# Reading a minibinder's interface with a histidine kinase domain

A lone tryptophan sits among the leucines and isoleucines of our helical target, a signal transduction histidine kinase dimerisation/phosphoacceptor domain-containing protein from Acidobacteriota. A 63-residue minibinder lays two helices along this surface.

Target sequence: MSSQPAQPSMTEKAIQGETIAQMRTLAHDLSNSIETVMQASYLLAQATLDDTNKRWVELIDKASRDAARINREIRDILRAHS

Starting binder: MSDDELTELLRRALGAVRRAAEFTAEAEEEAPDEDIREFLKMLAEVERPAIRLLRGELERRRR

Structure prediction before any mutation:
Amino acid sequence: MSSQPAQPSMTEKAIQGETIAQMRTLAHDLSNSIETVMQASYLLAQATLDDTNKRWVELIDKASRDAARINREIRDILRAHS
Amino acid sequence: MSDDELTELLRRALGAVRRAAEFTAEAEEEAPDEDIREFLKMLAEVERPAIRLLRGELERRRR
């Protein structure tokens, strides 16, 4: 009846490693999607847009840059724990 | 190695991508040009899987 959470086992380390690898894959896939959004926003911004669409495109660009910054923070944390 | 910190970052990332998707939908609704509207539809198709990925991982972590 003795569980010892103070001493991580080899099984616990393997589970943590697998979780980090899964998260790294997720962050990588997310980064690809976010970069595509930013590239699309850049291309849209070069088109001839009315004022309304220009504002929406600027907001898309800002939101996607925020997502990229946050995802980069996720990747940095995952690297620090590898 | 804070699972709470990682979960919070995932929530923030979901919020940012969802805001991008909301603005994409607004732009699509008001697009005056068919080429621009189709381009925005393709953008939404990229945003939707990213949202699905983040939402799925956050749901998995609640357990």

All structures here are computer models, and all outcomes are computed from them rather than measured. Each variant makes one or more swaps in the incumbent, the best design so far, and is compared with it.

## The two helices and their connecting loop

How does L9M+A31Q affect binding? Prediction: it is greatly impaired.

In the incumbent, Leu9 of the first helix nestles against the target's Ile70, Glu73 and Ile74, while Ala31 in the loop grazes target Asn53. The variant cannot be placed reliably. Longer, more flexible side chains may fit poorly, but neither swap can be singled out.

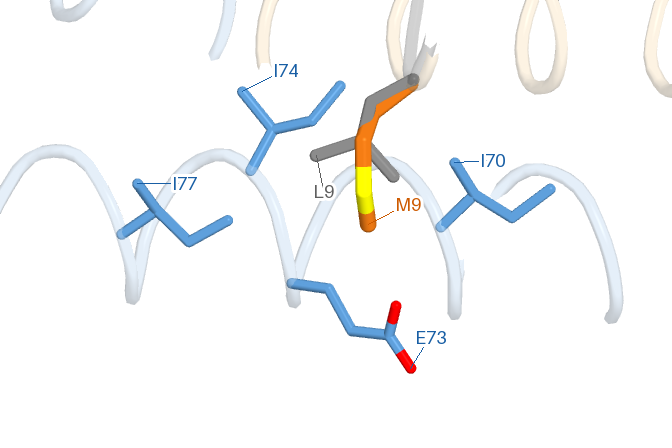
L9M, with the old side chain in gray, the new in orange, and target Ile70, Glu73, Ile74 and Ile77 in blue. Here and below, any dashes link polar atoms that lie close in one sampled model; some don't hold up in repeat predictions, and the text doesn't count them.

Is L53M+L54W an upgrade over the incumbent? Prediction: no, it's a downgrade.

On the binder's second helix, Leu53 brushes target Leu26 and Asp29, and Leu54 rests on target Leu30. Tryptophan may be too bulky here, though paired swaps and an uncertain pose leave that a guess.

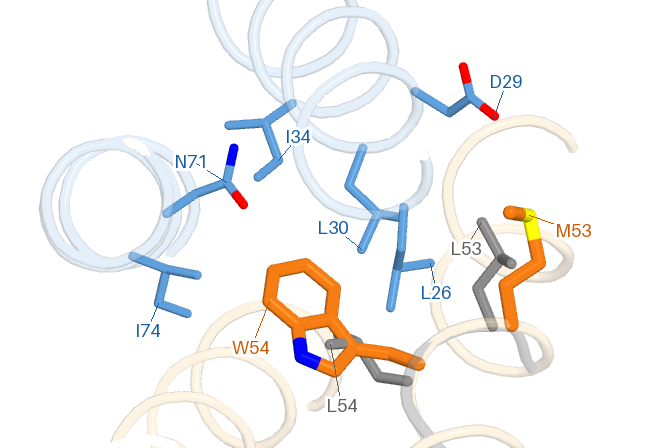
L53M+L54W near target Leu26, Asp29, Leu30 and Ile34.

What consequence does A31V have? Prediction: binding becomes weaker.

Alanine's light touch on target Asn53 gives way to an unsettled model. The loop may have trouble accommodating a branched side chain.

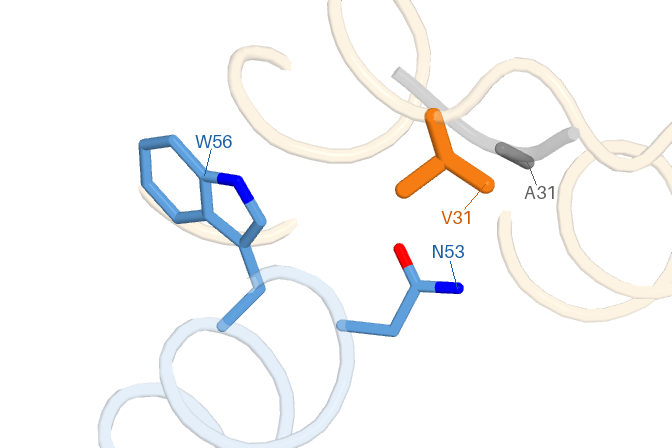
A31V beside target Asn53 and Trp56.

How does binding fare with A31D? Prediction: it is severely impaired.

The same position near target Asn53 now carries a charge, and no dependable pose emerges. Together with valine, this suggests that alanine's small size matters, with aspartate perhaps paying extra to shed water.

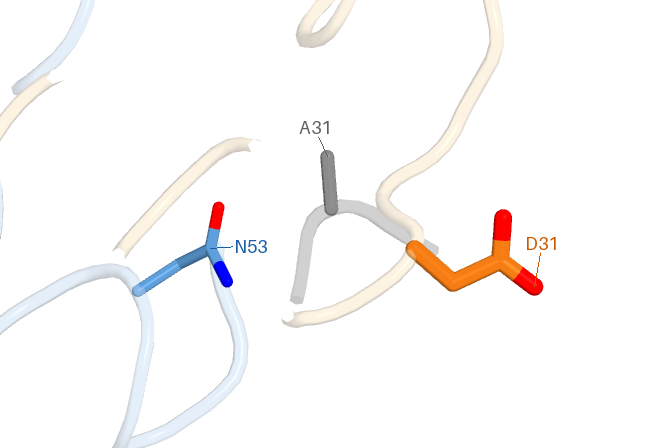
A31D, laid onto the earlier design's pose, beside target Asn53.

## Along the first helix

Is E5D an upgrade? Prediction: no, it's a sideways move.

Binder Glu5 reaches target Ile77, whereas the shorter aspartate makes no lasting contact. That touch seems to contribute little, and the incumbent keeps its glutamate.

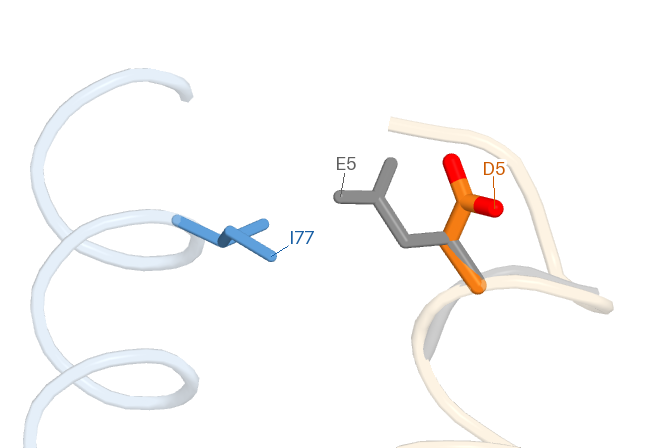
E5D beside target Ile77.

What does E26R+E30I do to binding? Prediction: it becomes much weaker.

Binder Glu26 lies against target Trp56, and Glu30 has a backbone hydrogen bond with target Asn53. One swap reverses a charge and the other adds a branched hydrophobe near the helix end. Without a trustworthy pose, their effects cannot be separated.

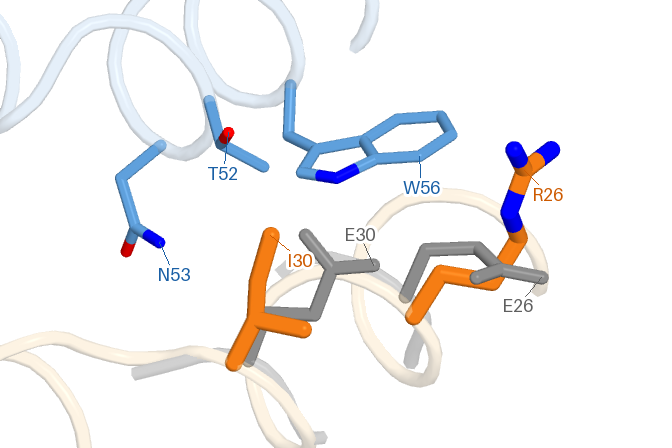
E26R+E30I, laid onto the earlier design's pose, with target Thr52, Asn53 and Trp56.

What is the binding outcome of L10K? Prediction: greatly impaired binding.

Binder Leu10 tucks against target Met23 and Ile74. Lysine brings a charge to this oily patch, a plausible reason why the variant finds no convincing placement.

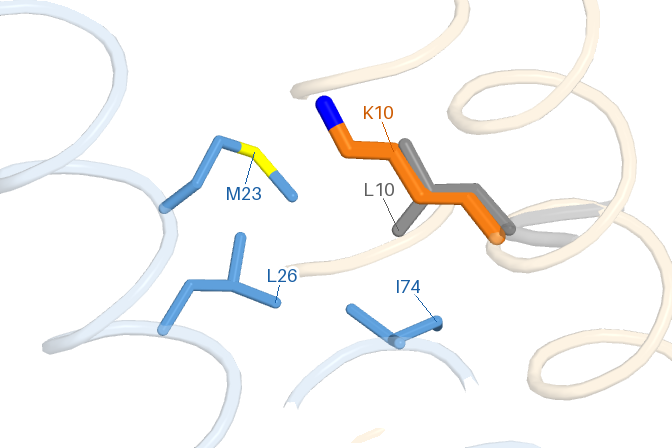
L10K, laid onto the earlier design's pose, with target Met23, Leu26 and Ile74.

## Charged positions on both helices

Is D35R+E57Q an upgrade? Prediction: yes, it's an upgrade.

Both swaps lie on the second helix. Position 35 has no persistent target contact before or after, and Gln57 sits against target Met23 and Leu26 as glutamate does. A neutral amide may suit those nonpolar neighbours better, but neither swap is tested alone. Elsewhere, binder Arg12 gains a salt bridge to target Glu73, while binder Glu30 loses its backbone hydrogen bond to Asn53. Both swaps carry forward.

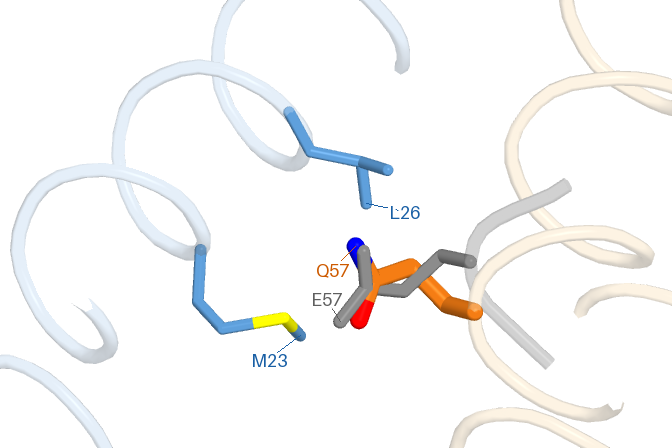
E57Q against target Met23 and Leu26.

What consequence does E26S have? Prediction: binding weakens.

Serine still touches target Trp56, but probably covers less of the ring than glutamate's longer chain. The distant salt bridge from binder Arg12 to target Glu73 also disappears, so the cause may not be purely local.

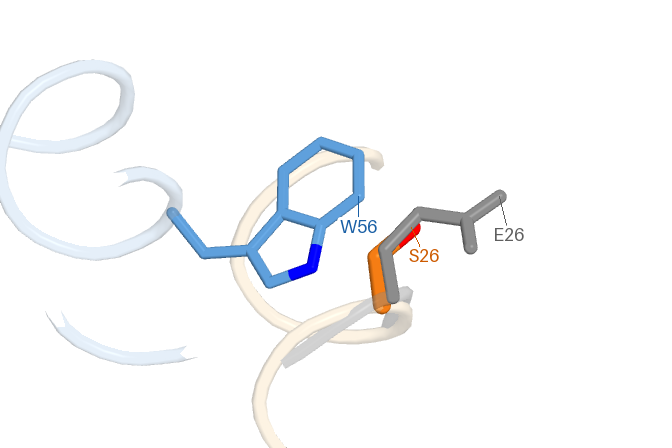
E26S against target Trp56.

## The faces of the helices

How does V46I affect binding? Prediction: it is impaired.

Val46, midway along the second helix, meets target Ser33 and Thr36. Isoleucine keeps both and also reaches target Val37. The contacts don't explain the loss, although the extra carbon might crowd a close fit.

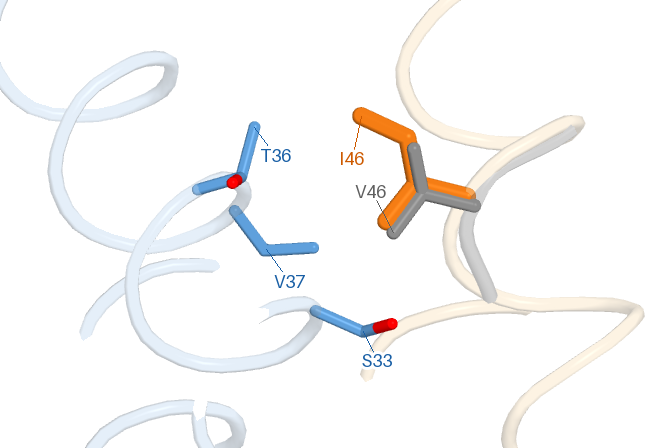
V46I with target Ser33, Thr36 and Val37.

Does L6F+F23Y improve on the incumbent? Prediction: no, it's a large downgrade.

On the first helix, Leu6 contacts target Met23 and Ile74, while Phe23 sits among target Trp56, Leu59 and Ile60. Both swaps add bulk at hydrophobic contacts. The resulting pose is uncertain, and this pair alone cannot tell us which matters.

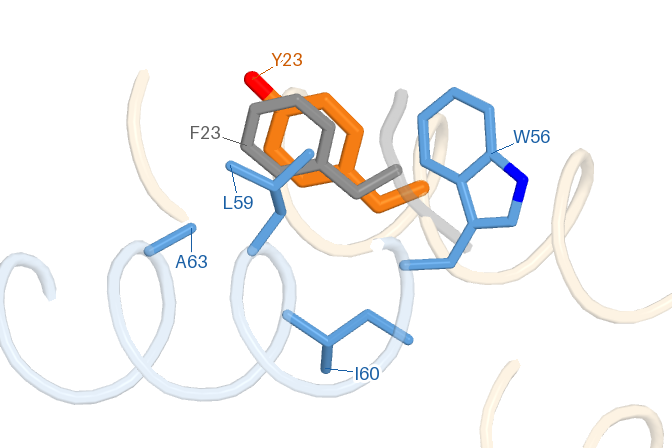
F23Y with target Trp56, Leu59, Ile60 and Ala63.

What does R12M+E47M do to binding? Prediction: it becomes far weaker.

Binder Arg12 leans on target Ile70 and pairs with Glu73, despite the nearby positive charge of target Arg69. Binder Glu47 only skims target Val37 and Ile60. Methionines remove both charges, ruling out the salt bridge along with the repulsion. No reliable pose results, and either swap could be responsible.

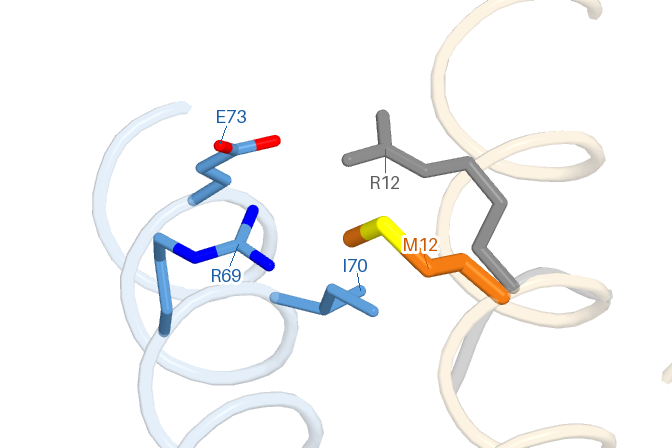
R12M, laid onto the earlier design's pose, with target Arg69, Ile70 and Glu73.

## The ends of the first helix

What is the binding outcome of E30S? Prediction: greatly improved binding.

The incumbent's Glu30 rests on target Thr52, whereas serine forms a hydrogen bond with target Asn53. A short polar side chain seems well matched to this close approach beside the loop. The gain comes despite losing binder Arg12's salt bridge to Glu73, and E30S joins the incumbent.

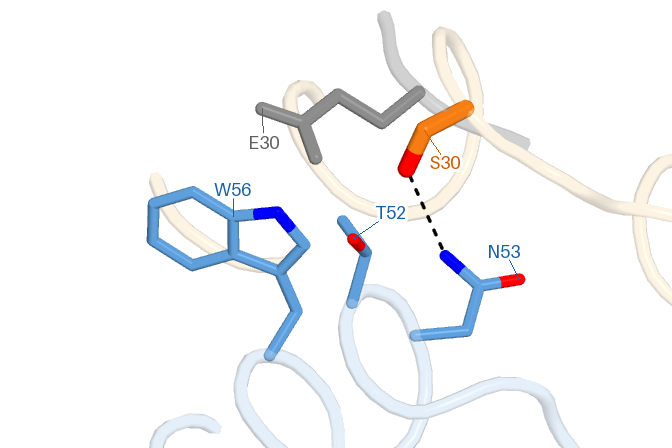
E30S with target Thr52, Asn53 and Trp56.

Is L6F+A31V an upgrade? Prediction: no, it's a steep downgrade.

Binder Phe6 keeps leucine's contacts with target Met23 and Ile74 and adds Ile77 and Leu78. Binder Val31 presses more fully on target Asn53. Meanwhile binder Met1 gains target Ile77, but binder Leu10 loses target Ile74, hinting that added bulk displaces existing packing. A31V is already unfavorable alone in the starting design, so phenylalanine's share is unclear.

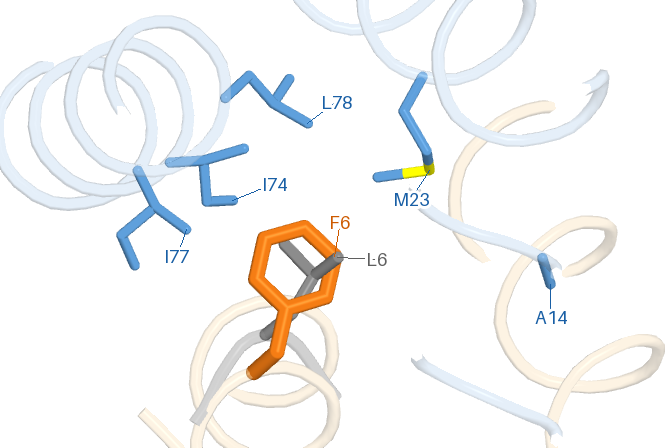
L6F among target Met23, Ile74, Ile77 and Leu78.

What consequence does D3T have? Prediction: none to speak of; binding is about the same.

Binder Asp3 lies against target Lys13, while threonine merely brushes target Thr11. Having opposite charges together at this edge apparently matters little. Asp3 stays.

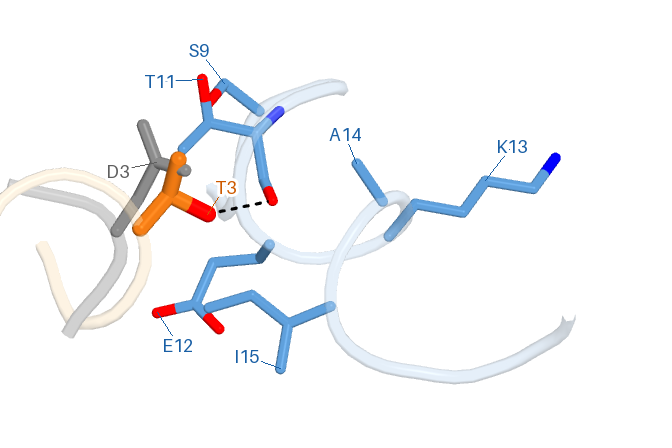
D3T near target Thr11, Glu12 and Lys13.

## The binder's aromatic contacts

How does binding fare with F39V? Prediction: it is essentially unchanged.

Phe39 on the second helix spans target Ala40, Leu43 and Leu44, and valine retains only Leu44. Binder Met1 picks up target Ile77 and His81, so either the ring is dispensable or distant contacts compensate. The incumbent keeps Phe39.

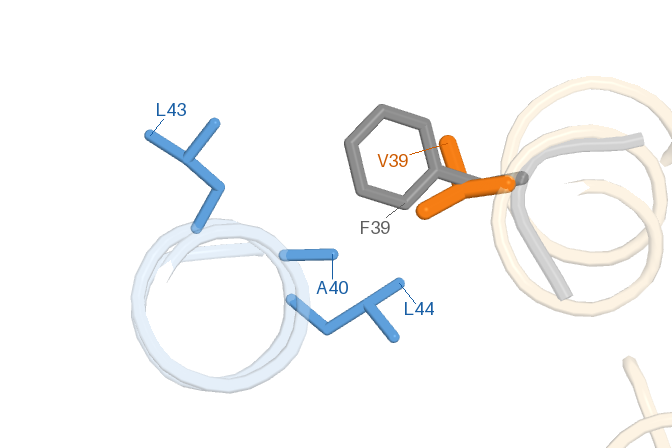
F39V with target Ala40, Leu43 and Leu44.

Is F23Y alone an upgrade? Prediction: no, it's a sideways move.

Tyrosine preserves the ring's contacts with target Trp56, Leu59 and Ile60 and adds Ala63. The hydroxyl appears tolerated, which casts suspicion on L6F in the earlier L6F+F23Y variant, although the incumbent has since changed. Phe23 stays.

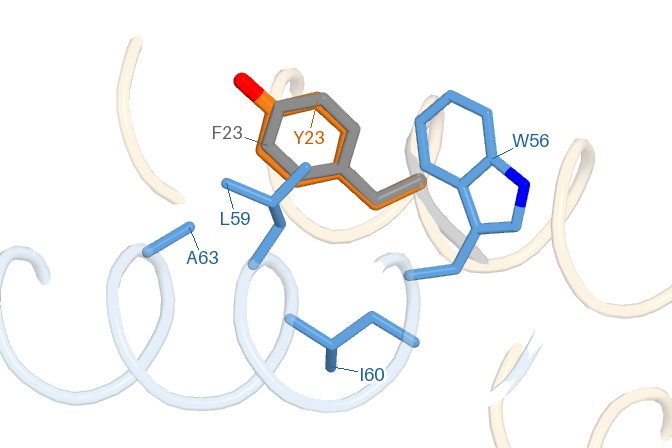
F23Y among target Trp56, Leu59, Ile60 and Ala63.

## The whole interface

The best design carries E30S+D35R+E57Q. It is predicted to bind far better than the start, with a confidently modelled interface in which binder Gln57 also hydrogen-bonds to target Glu18.

Final binder: MSDDELTELLRRALGAVRRAAEFTAEAEESAPDERIREFLKMLAEVERPAIRLLRGQLERRRR

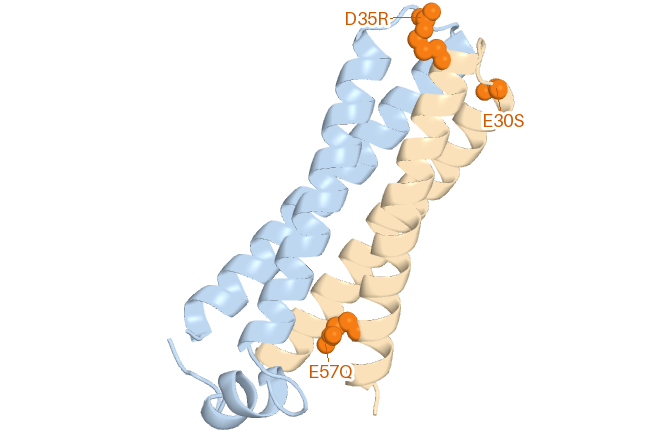
The final complex, with the target in pale blue, the binder in pale orange and side chains that differ from the start as orange spheres.

The predictions favor a closely fitted hydrophobic face. Binder Leu6, Leu9 and Leu10 cover the target patch around Met23, Ile70 and Ile74, and an aromatic ring at position 23, phenylalanine or tyrosine, meets target Trp56. On the second helix, compact Val46 faces target Ser33 and Thr36, and Leu54 rests on target Leu30.

Around that face, they favor a small hydrogen-bonding serine at binder position 30 for target Asn53, alanine at 31, glutamate over serine at 26, and Arg35 with Gln57 as a pair. Positions 3, 5 and 39 tolerate the swaps tried.

They disfavor lysine at position 10, larger side chains at 31 and 46, and probably phenylalanine at 6. On this target, touching more residues is no guarantee of better predicted binding.